Interviewer: The starting design is an antibody Fv against a bacterial DUF4160 domain-containing protein.

The target sequence: MPVVYRIGGLRVVIWPNDHRPAHVHVKGAEGEAVFNLNCPDGPPELRDSYGFKVPDVNRIEAALVELVPTLCAEWRTIHGDY

The starting Fv: VH: QVQLVQSGAEVKKPGSSVKVSCKASGGSFSSRAYSWVRQAPGQGLEWMGGIIPILGRTNYAQKFQGRVTITADESTSTAYMELSSLRSEDTAVYYCARPNYDPSTNSYNIVWGQGTMVTVSS VL: QSVLTQPPSVSGAPGQRVTISCTGGNSNIGGGRAVHWYQQLPGAAPKLLIYGNDQRPSGVPDRFSGSQSGTSASLAITGLQADDEADYYCQSSQSGKYVKFFGGGTQLTVL

A model of the two together, with the target as the first chain:
Amino acid sequence: MPVVYRIGGLRVVIWPNDHRPAHVHVKGAEGEAVFNLNCPDGPPELRDSYGFKVPDVNRIEAALVELVPTLCAEWRTIHGDY
Amino acid sequence: QVQLVQSGAEVKKPGSSVKVSCKASGGSFSSRAYSWVRQAPGQGLEWMGGIIPILGRTNYAQKFQGRVTITADESTSTAYMELSSLRSEDTAVYYCARPNYDPSTNSYNIVWGQGTMVTVSS
Amino acid sequence: QSVLTQPPSVSGAPGQRVTISCTGGNSNIGGGRAVHWYQQLPGAAPKLLIYGNDQRPSGVPDRFSGSQSGTSASLAITGLQADDEADYYCQSSQSGKYVKFFGGGTQLTVL
Repeated sequence: MPVVYRIGGLRVVIWPNDHRPAHVHVKGAEGEAVFNLNCPDGPPELRDSYGFKVPDVNRIEAALVELVPTLCAEWRTIHGDY
Repeated sequence: QVQLVQSGAEVKKPGSSVKVSCKASGGSFSSRAYSWVRQAPGQGLEWMGGIIPILGRTNYAQKFQGRVTITADESTSTAYMELSSLRSEDTAVYYCARPNYDPSTNSYNIVWGQGTMVTVSS
Repeated sequence: QSVLTQPPSVSGAPGQRVTISCTGGNSNIGGGRAVHWYQQLPGAAPKLLIYGNDQRPSGVPDRFSGSQSGTSASLAITGLQADDEADYYCQSSQSGKYVKFFGGGTQLTVL
């Protein structure tokens, strides 16, 4: 699994076979959330969520705000354009 | 297949309010961004704002801040846009729209409602 | 005033190529924000034609293409057909915000 970052116990994943618009999958034991990165500077936008509760989704979004430039660079390394 | 169905046309007097509904079917409702876009007769498209229902988070275009309220009812899978203090310049077709991500075709698209004509006249 | 500037109209003959420009600034297109293009046929809701500057949704023919450079984006249409006669809108967003905006629109006439 192509984990590019960790938010505590949660994994931030960019799949090598994925497609634009640039996004990340945030995976934990209880669920998964998908956020559009809105590169290069965000803000990240929830695309979908399964299993997570609202406070967890809000916490993940907040953590991603500061990571967007780094994650956009990772996306470009993997996929070329965002 | 996601489908957006809007409420019917309305005729309103200046100074009143209108509330347009947008019912989603054929897909997940709560974790999707719903946008409202209007188009006055013979004019271009104008983004008004949007909501992500599960979060209750709204964002409004500055032009409409203070006059527009966008809400969602998860139990009926329906988004709403309410515009207050109506003027004749608010006569327009009002559209709702949301993204659709189809993993089976690796495809991204936008699904639009059919539009709701709101006429403001004395 | 529209944040994104488009020519009010363009025209071309069947089979020809036309381009439609969309010019913004450093806080949107020039800041790296993606440009999306919509086609609106008479009496219809808009339809997504191009997203992410240059990506086509499933079902959009490859004679429609998009590009971006600097503070501007361009929609190119080759092999013009009568059915391409429509209004075309670009859309982008404010850097760092959840705010979106459309260009003023371009009326394409096929002569």

How does it sit?

Designer: The structures are predicted, and every outcome reflects a model's assessment of the interface rather than a measurement. Numbering runs sequentially along each chain. Heavy CDR-H1 meets target D48, while CDR-H2 covers target strand residue L46 and reaches the helix at V57, N58 and E61. Heavy CDR-H3 contacts target N36 and R47 and shares the target's H19–P21 loop with light CDR-L2. Light CDR-L1 and CDR-L3 engage the target loop around D41.

Interviewer: What does heavy Y101N do?

Designer: It is computed to be strongly unfavorable. Heavy Y101 hydrogen-bonds to target N36 and lies against R47. Asparagine may be too short to do both, though the variant cannot be placed reliably.

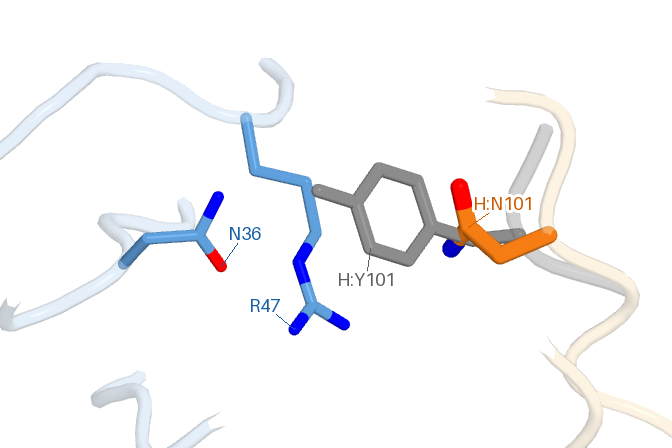
Heavy Y101N is overlaid on the parent pose, with the old side chain gray, the new one orange, and target N36 and R47 blue. Each close-up shows one of several predicted models, with close polar atoms joined by dashes; a bond that most other predictions lack is treated as absent in the text.

Interviewer: And heavy I54L/S107H?

Designer: The pair is expected to help, and becomes the parent sequence. Heavy I54 only grazes target L46 and V54, whereas leucine settles against both, perhaps because its branching suits this hydrophobic patch. Neither residue at heavy 107 makes a lasting contact, but the two mutations' effects cannot be separated.

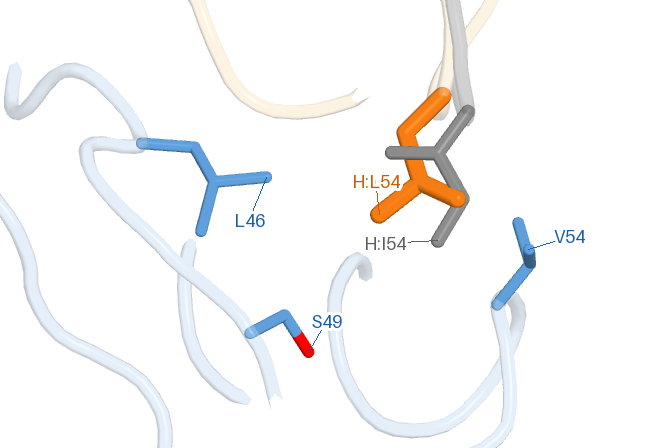
Heavy I54L appears beside target L46, S49 and V54.

Interviewer: What about heavy Y101L?

Designer: That is expected to hurt. Leucine cannot form the hydrogen bond to target N36 and hardly reaches R47, so hydrophobicity alone seems insufficient here.

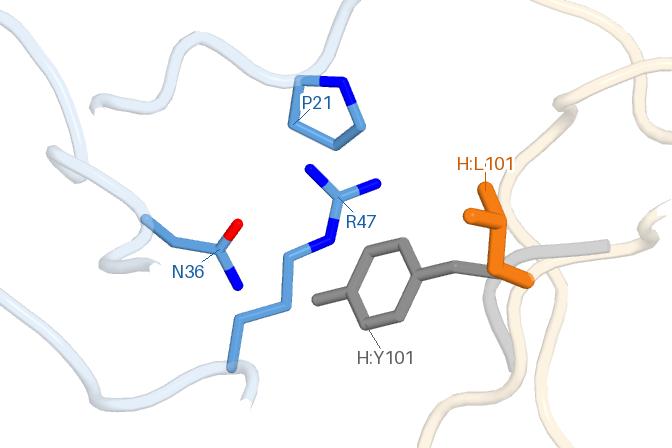
Heavy Y101L is shown with target P21, N36 and R47.

Interviewer: How does light Q55R/S95G/G96S fare?

Designer: It is computed to be very unfavorable. In the parent sequence, light Q55 rests on target R20, light S95 skims target D41, and the light G96 backbone hydrogen-bonds to that aspartate. The variant has no dependable placement, so repulsion between arginines or a reshaped CDR-L3 are only possibilities.

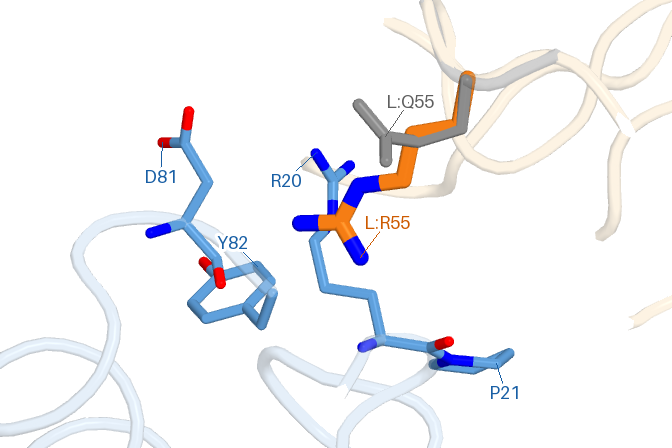
Light Q55R is overlaid on the parent pose near target R20, P21 and D81.

Interviewer: And heavy R32Y/L55Y with light Y98F?

Designer: Together they are expected to hurt badly. Heavy R32 forms a salt bridge with target D48 and bonds to the R47 backbone, while heavy L55 covers target L46 and V57. Light Y98 lies along target P43–E45, bonding to the P44 backbone. The mutations remove a charge, add bulk and delete a hydroxyl, respectively, but the resulting pose is uncertain and none can be singled out.

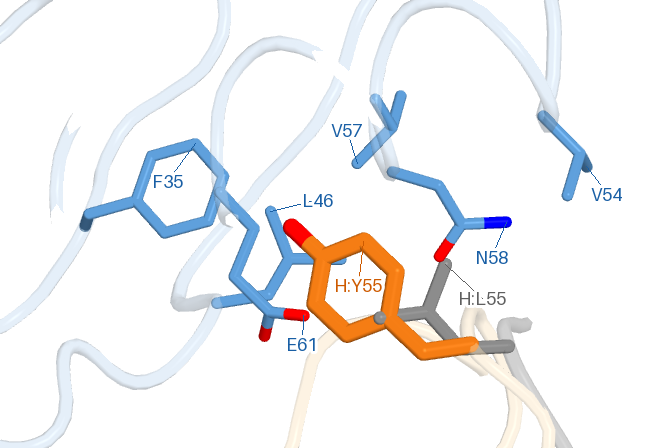
Heavy L55Y is overlaid on the parent pose near target L46, V54 and V57.

Interviewer: What happens with heavy S31I/L54M/Y108G?

Designer: This variant is computed to be highly unfavorable. Heavy S31 hydrogen-bonds to target D48 and the R47 backbone, heavy L54 meets target L46 and V54, and heavy Y108 leans on target P21. Losing the serine hydroxyl or the tyrosine ring could matter, although the new contacts cannot be modelled with confidence.

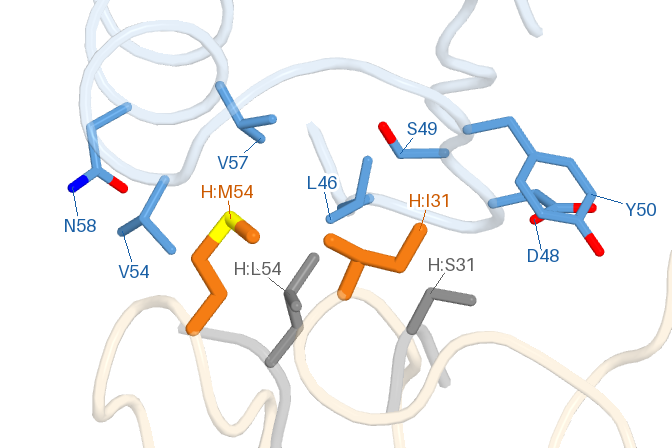
Heavy S31I/L54M is shown with target L46, D48 and V54.

Interviewer: What about light Y98R?

Designer: It is computed to be favorable and joins the parent sequence. Like tyrosine, arginine rests against target P43 and bonds to the P44 backbone. It gives up packing against target E45 but gains a salt bridge with E61. A long, positive side chain plausibly suits this acidic neighborhood.

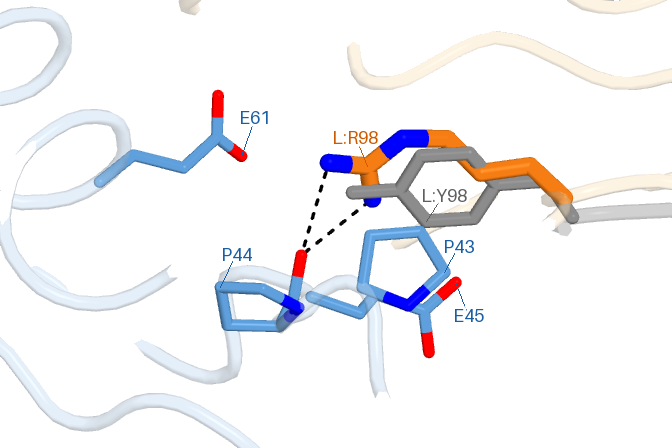
Light Y98R appears among target P43, P44, E45 and E61.

Interviewer: And heavy L55R with light K97Y?

Designer: They are expected to hurt greatly. Heavy L55 sits on target L46 and V57, while light K97 only brushes target G42 and P43. Putting a charge on the hydrophobic patch is a likely cost, but no trustworthy pose emerges, and the tyrosine could contribute.

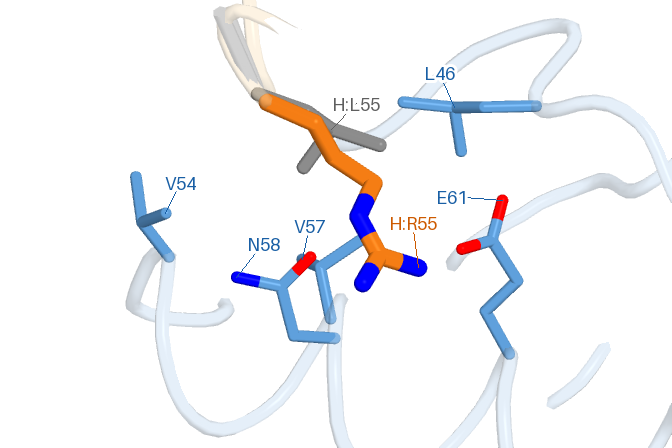
Heavy L55R is overlaid on the parent pose near target L46, V57 and E61.

Interviewer: How about heavy I52N with light G31A/K97S?

Designer: This combination is expected to help, and all three mutations carry forward. Heavy 52 goes from packing against target L46 to grazing it. Light 31 stays in marginal contact with target P40, as does light 97 with target G42 and P43. Elsewhere, hydrogen bonds appear from heavy S31 to the target R47 backbone and from light S95 to target D41. The benefit may therefore be indirect, and no single mutation can be credited.

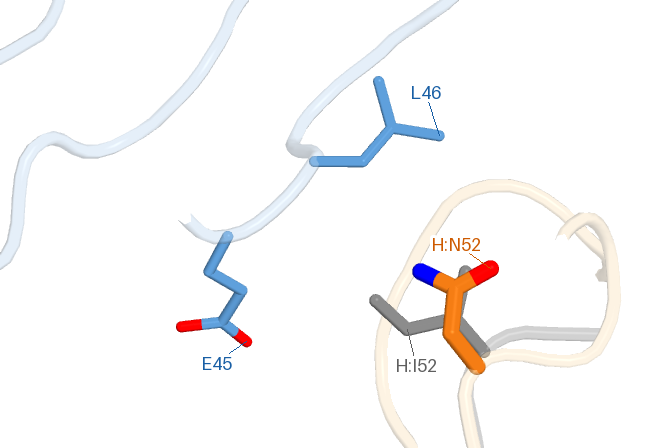
Heavy I52N is shown beside target E45 and L46.

Interviewer: What does heavy S31L/Y101Q with light G96R do?

Designer: The set is computed to be unfavorable. Leucine at heavy 31 loses the bond to the target R47 backbone and makes only glancing contacts. Heavy Q101 bonds to target R47 but lacks tyrosine's packing and its bond to N36. Light R96 lies against target D41 without glycine's backbone bond. These losses seem to outweigh the gains, which include heavy L54 packing against target L46.

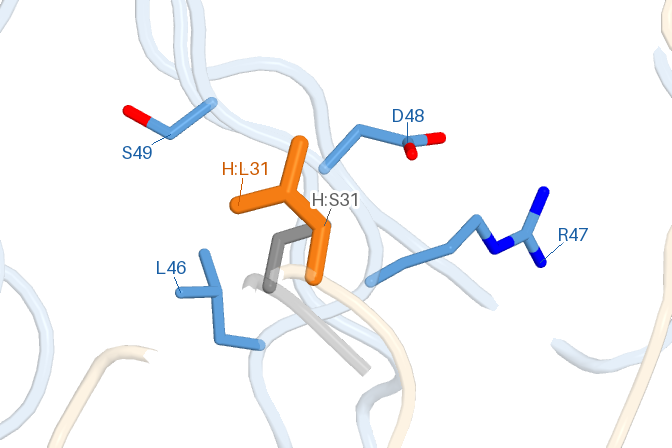
Heavy S31L appears alongside target L46, R47, D48 and S49.

Interviewer: And heavy N52F?

Designer: It is expected to hurt severely. Phenylalanine contacts target L46 more fully than asparagine does, but heavy S31 loses its bond to the target R47 backbone, and heavy L55 comes away from target V57. The bulky ring may displace its neighbors.

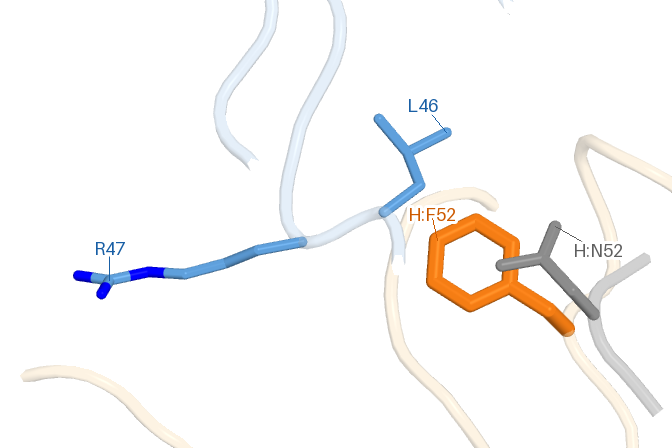
Heavy N52F is shown with target L46 and R47.

Interviewer: What about heavy L54F with light Y51L?

Designer: That pairing is computed to be unfavorable. Heavy F54 extends leucine's contact with target V54 to L46, S49 and V57. However, light framework residue Y51 rests on target P21, and its replacement scarcely reaches that proline or R20. Heavy S31 also loses its bond to the target R47 backbone. Either mutation could be responsible.

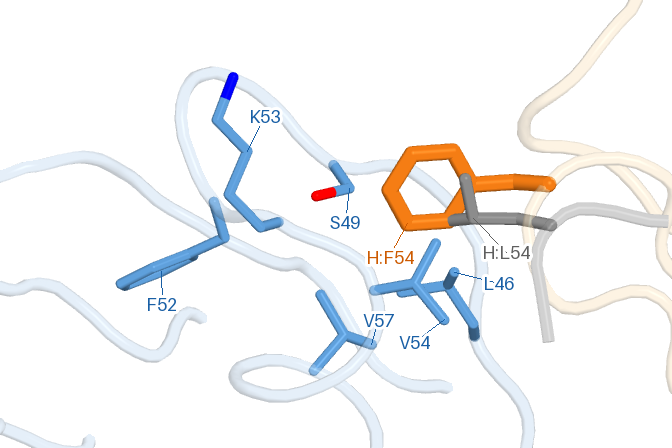
Heavy L54F appears among target L46, S49, V54 and V57.

Interviewer: And light D54W/G96R?

Designer: It is computed to be roughly neutral, so the parent sequence stays. Light D54 forms a salt bridge with target R20 but sits near the like-charged D81. Tryptophan instead lies against both and hydrogen-bonds to D81. At light 96, arginine trades a backbone bond to target D41 for packing and a salt bridge. Gains and losses may cancel.

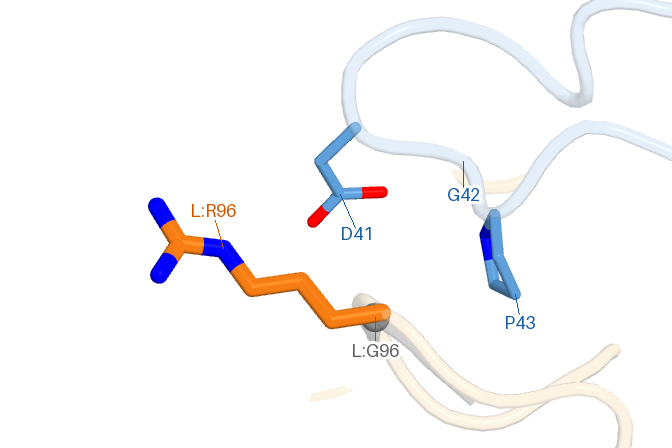
Light G96R is shown beside target D41, G42 and P43.

Interviewer: How does heavy Y101D fare?

Designer: Aspartate is expected to hurt a great deal. It keeps contact with target R47 and adds a salt bridge there, while heavy L54 gains packing against target L46. The bond to target N36 disappears, but the contacts alone hardly explain so large a setback. Across the substitutions at heavy 101, tyrosine's combination of ring and hydroxyl seems to be what matters.

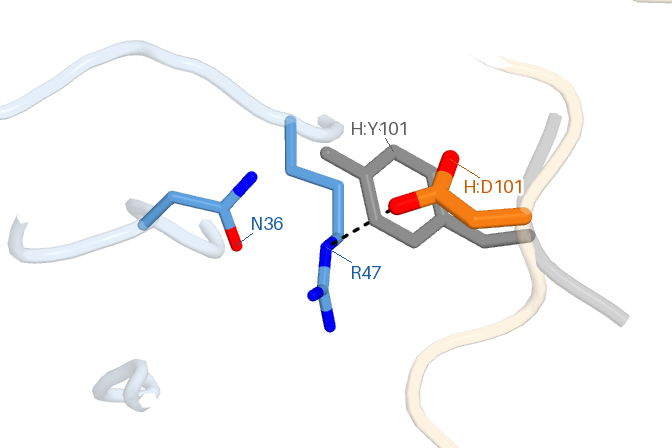
Heavy Y101D is shown with target N36 and R47.

Interviewer: What about light D54P/R98K?

Designer: The variant is computed to be strongly unfavorable. Proline removes the salt bridge to target R20. Lysine keeps the bridge to target E61 and lies against P43 and E45, but loses the P44 backbone bond. New hydrogen bonds from heavy S31, R57 and N106 to target D48, N58 and D18, respectively, apparently do not compensate.

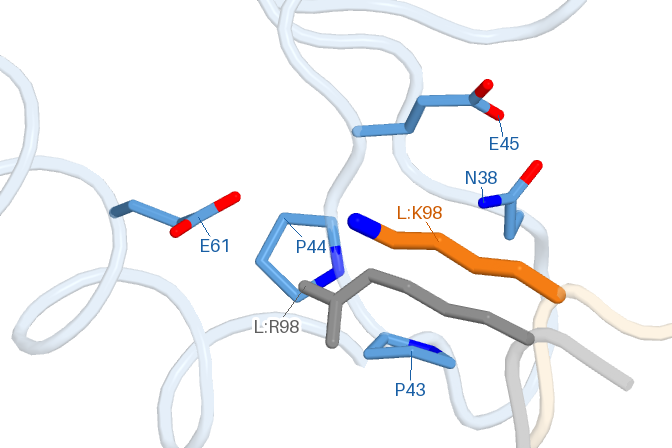
Light R98K appears among target P43, P44, E45 and E61.

Interviewer: Which design comes out best overall?

Designer: The one carrying heavy I52N/I54L/S107H and light G31A/K97S/Y98R. It is computed to be far more favorable than the start, with a confidently predicted interface.

Its sequence: VH: QVQLVQSGAEVKKPGSSVKVSCKASGGSFSSRAYSWVRQAPGQGLEWMGGINPLLGRTNYAQKFQGRVTITADESTSTAYMELSSLRSEDTAVYYCARPNYDPSTNHYNIVWGQGTMVTVSS VL: QSVLTQPPSVSGAPGQRVTISCTGGNSNIGAGRAVHWYQQLPGAAPKLLIYGNDQRPSGVPDRFSGSQSGTSASLAITGLQADDEADYYCQSSQSGSRVKFFGGGTQLTVL

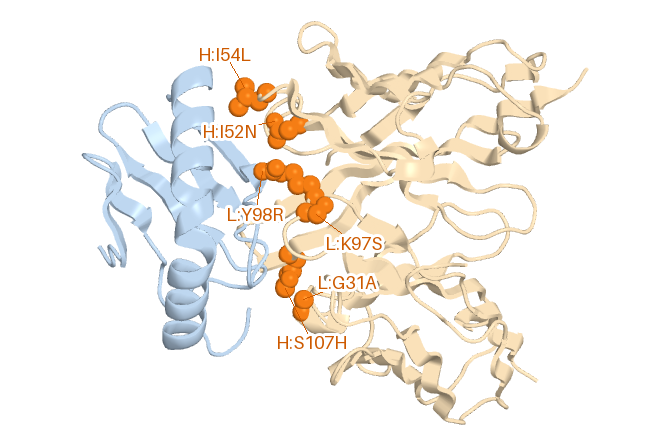
The whole complex is shown with the target pale blue, the binder pale orange, and side chains that differ from the start as orange spheres.

Interviewer: So what does this target want from a binder?

Designer: The predictions favor tyrosine at heavy 101, spanning target N36 and R47, and arginine at light 98, reaching target E61 and the P44 backbone. Single mutations support both choices.

With less certainty, because the evidence comes from combined mutations, they favor leucines at heavy 54 and 55 over target L46, V54 and V57. The same holds for heavy S31 and R32 as polar partners for target R47 and D48, and for tyrosines at heavy 108 and light 51 against target P21. In the modelled complex, target D41 also takes a salt bridge from light R33 and hydrogen bonds from light S95 and the light G96 backbone.

The predictions argue against replacing heavy Y101, putting a bulky ring at heavy 52 and, more tentatively, adding charge or bulk at heavy 55. Extra packing or a new salt bridge is not reliably favored when existing hydrogen bonds are lost in exchange.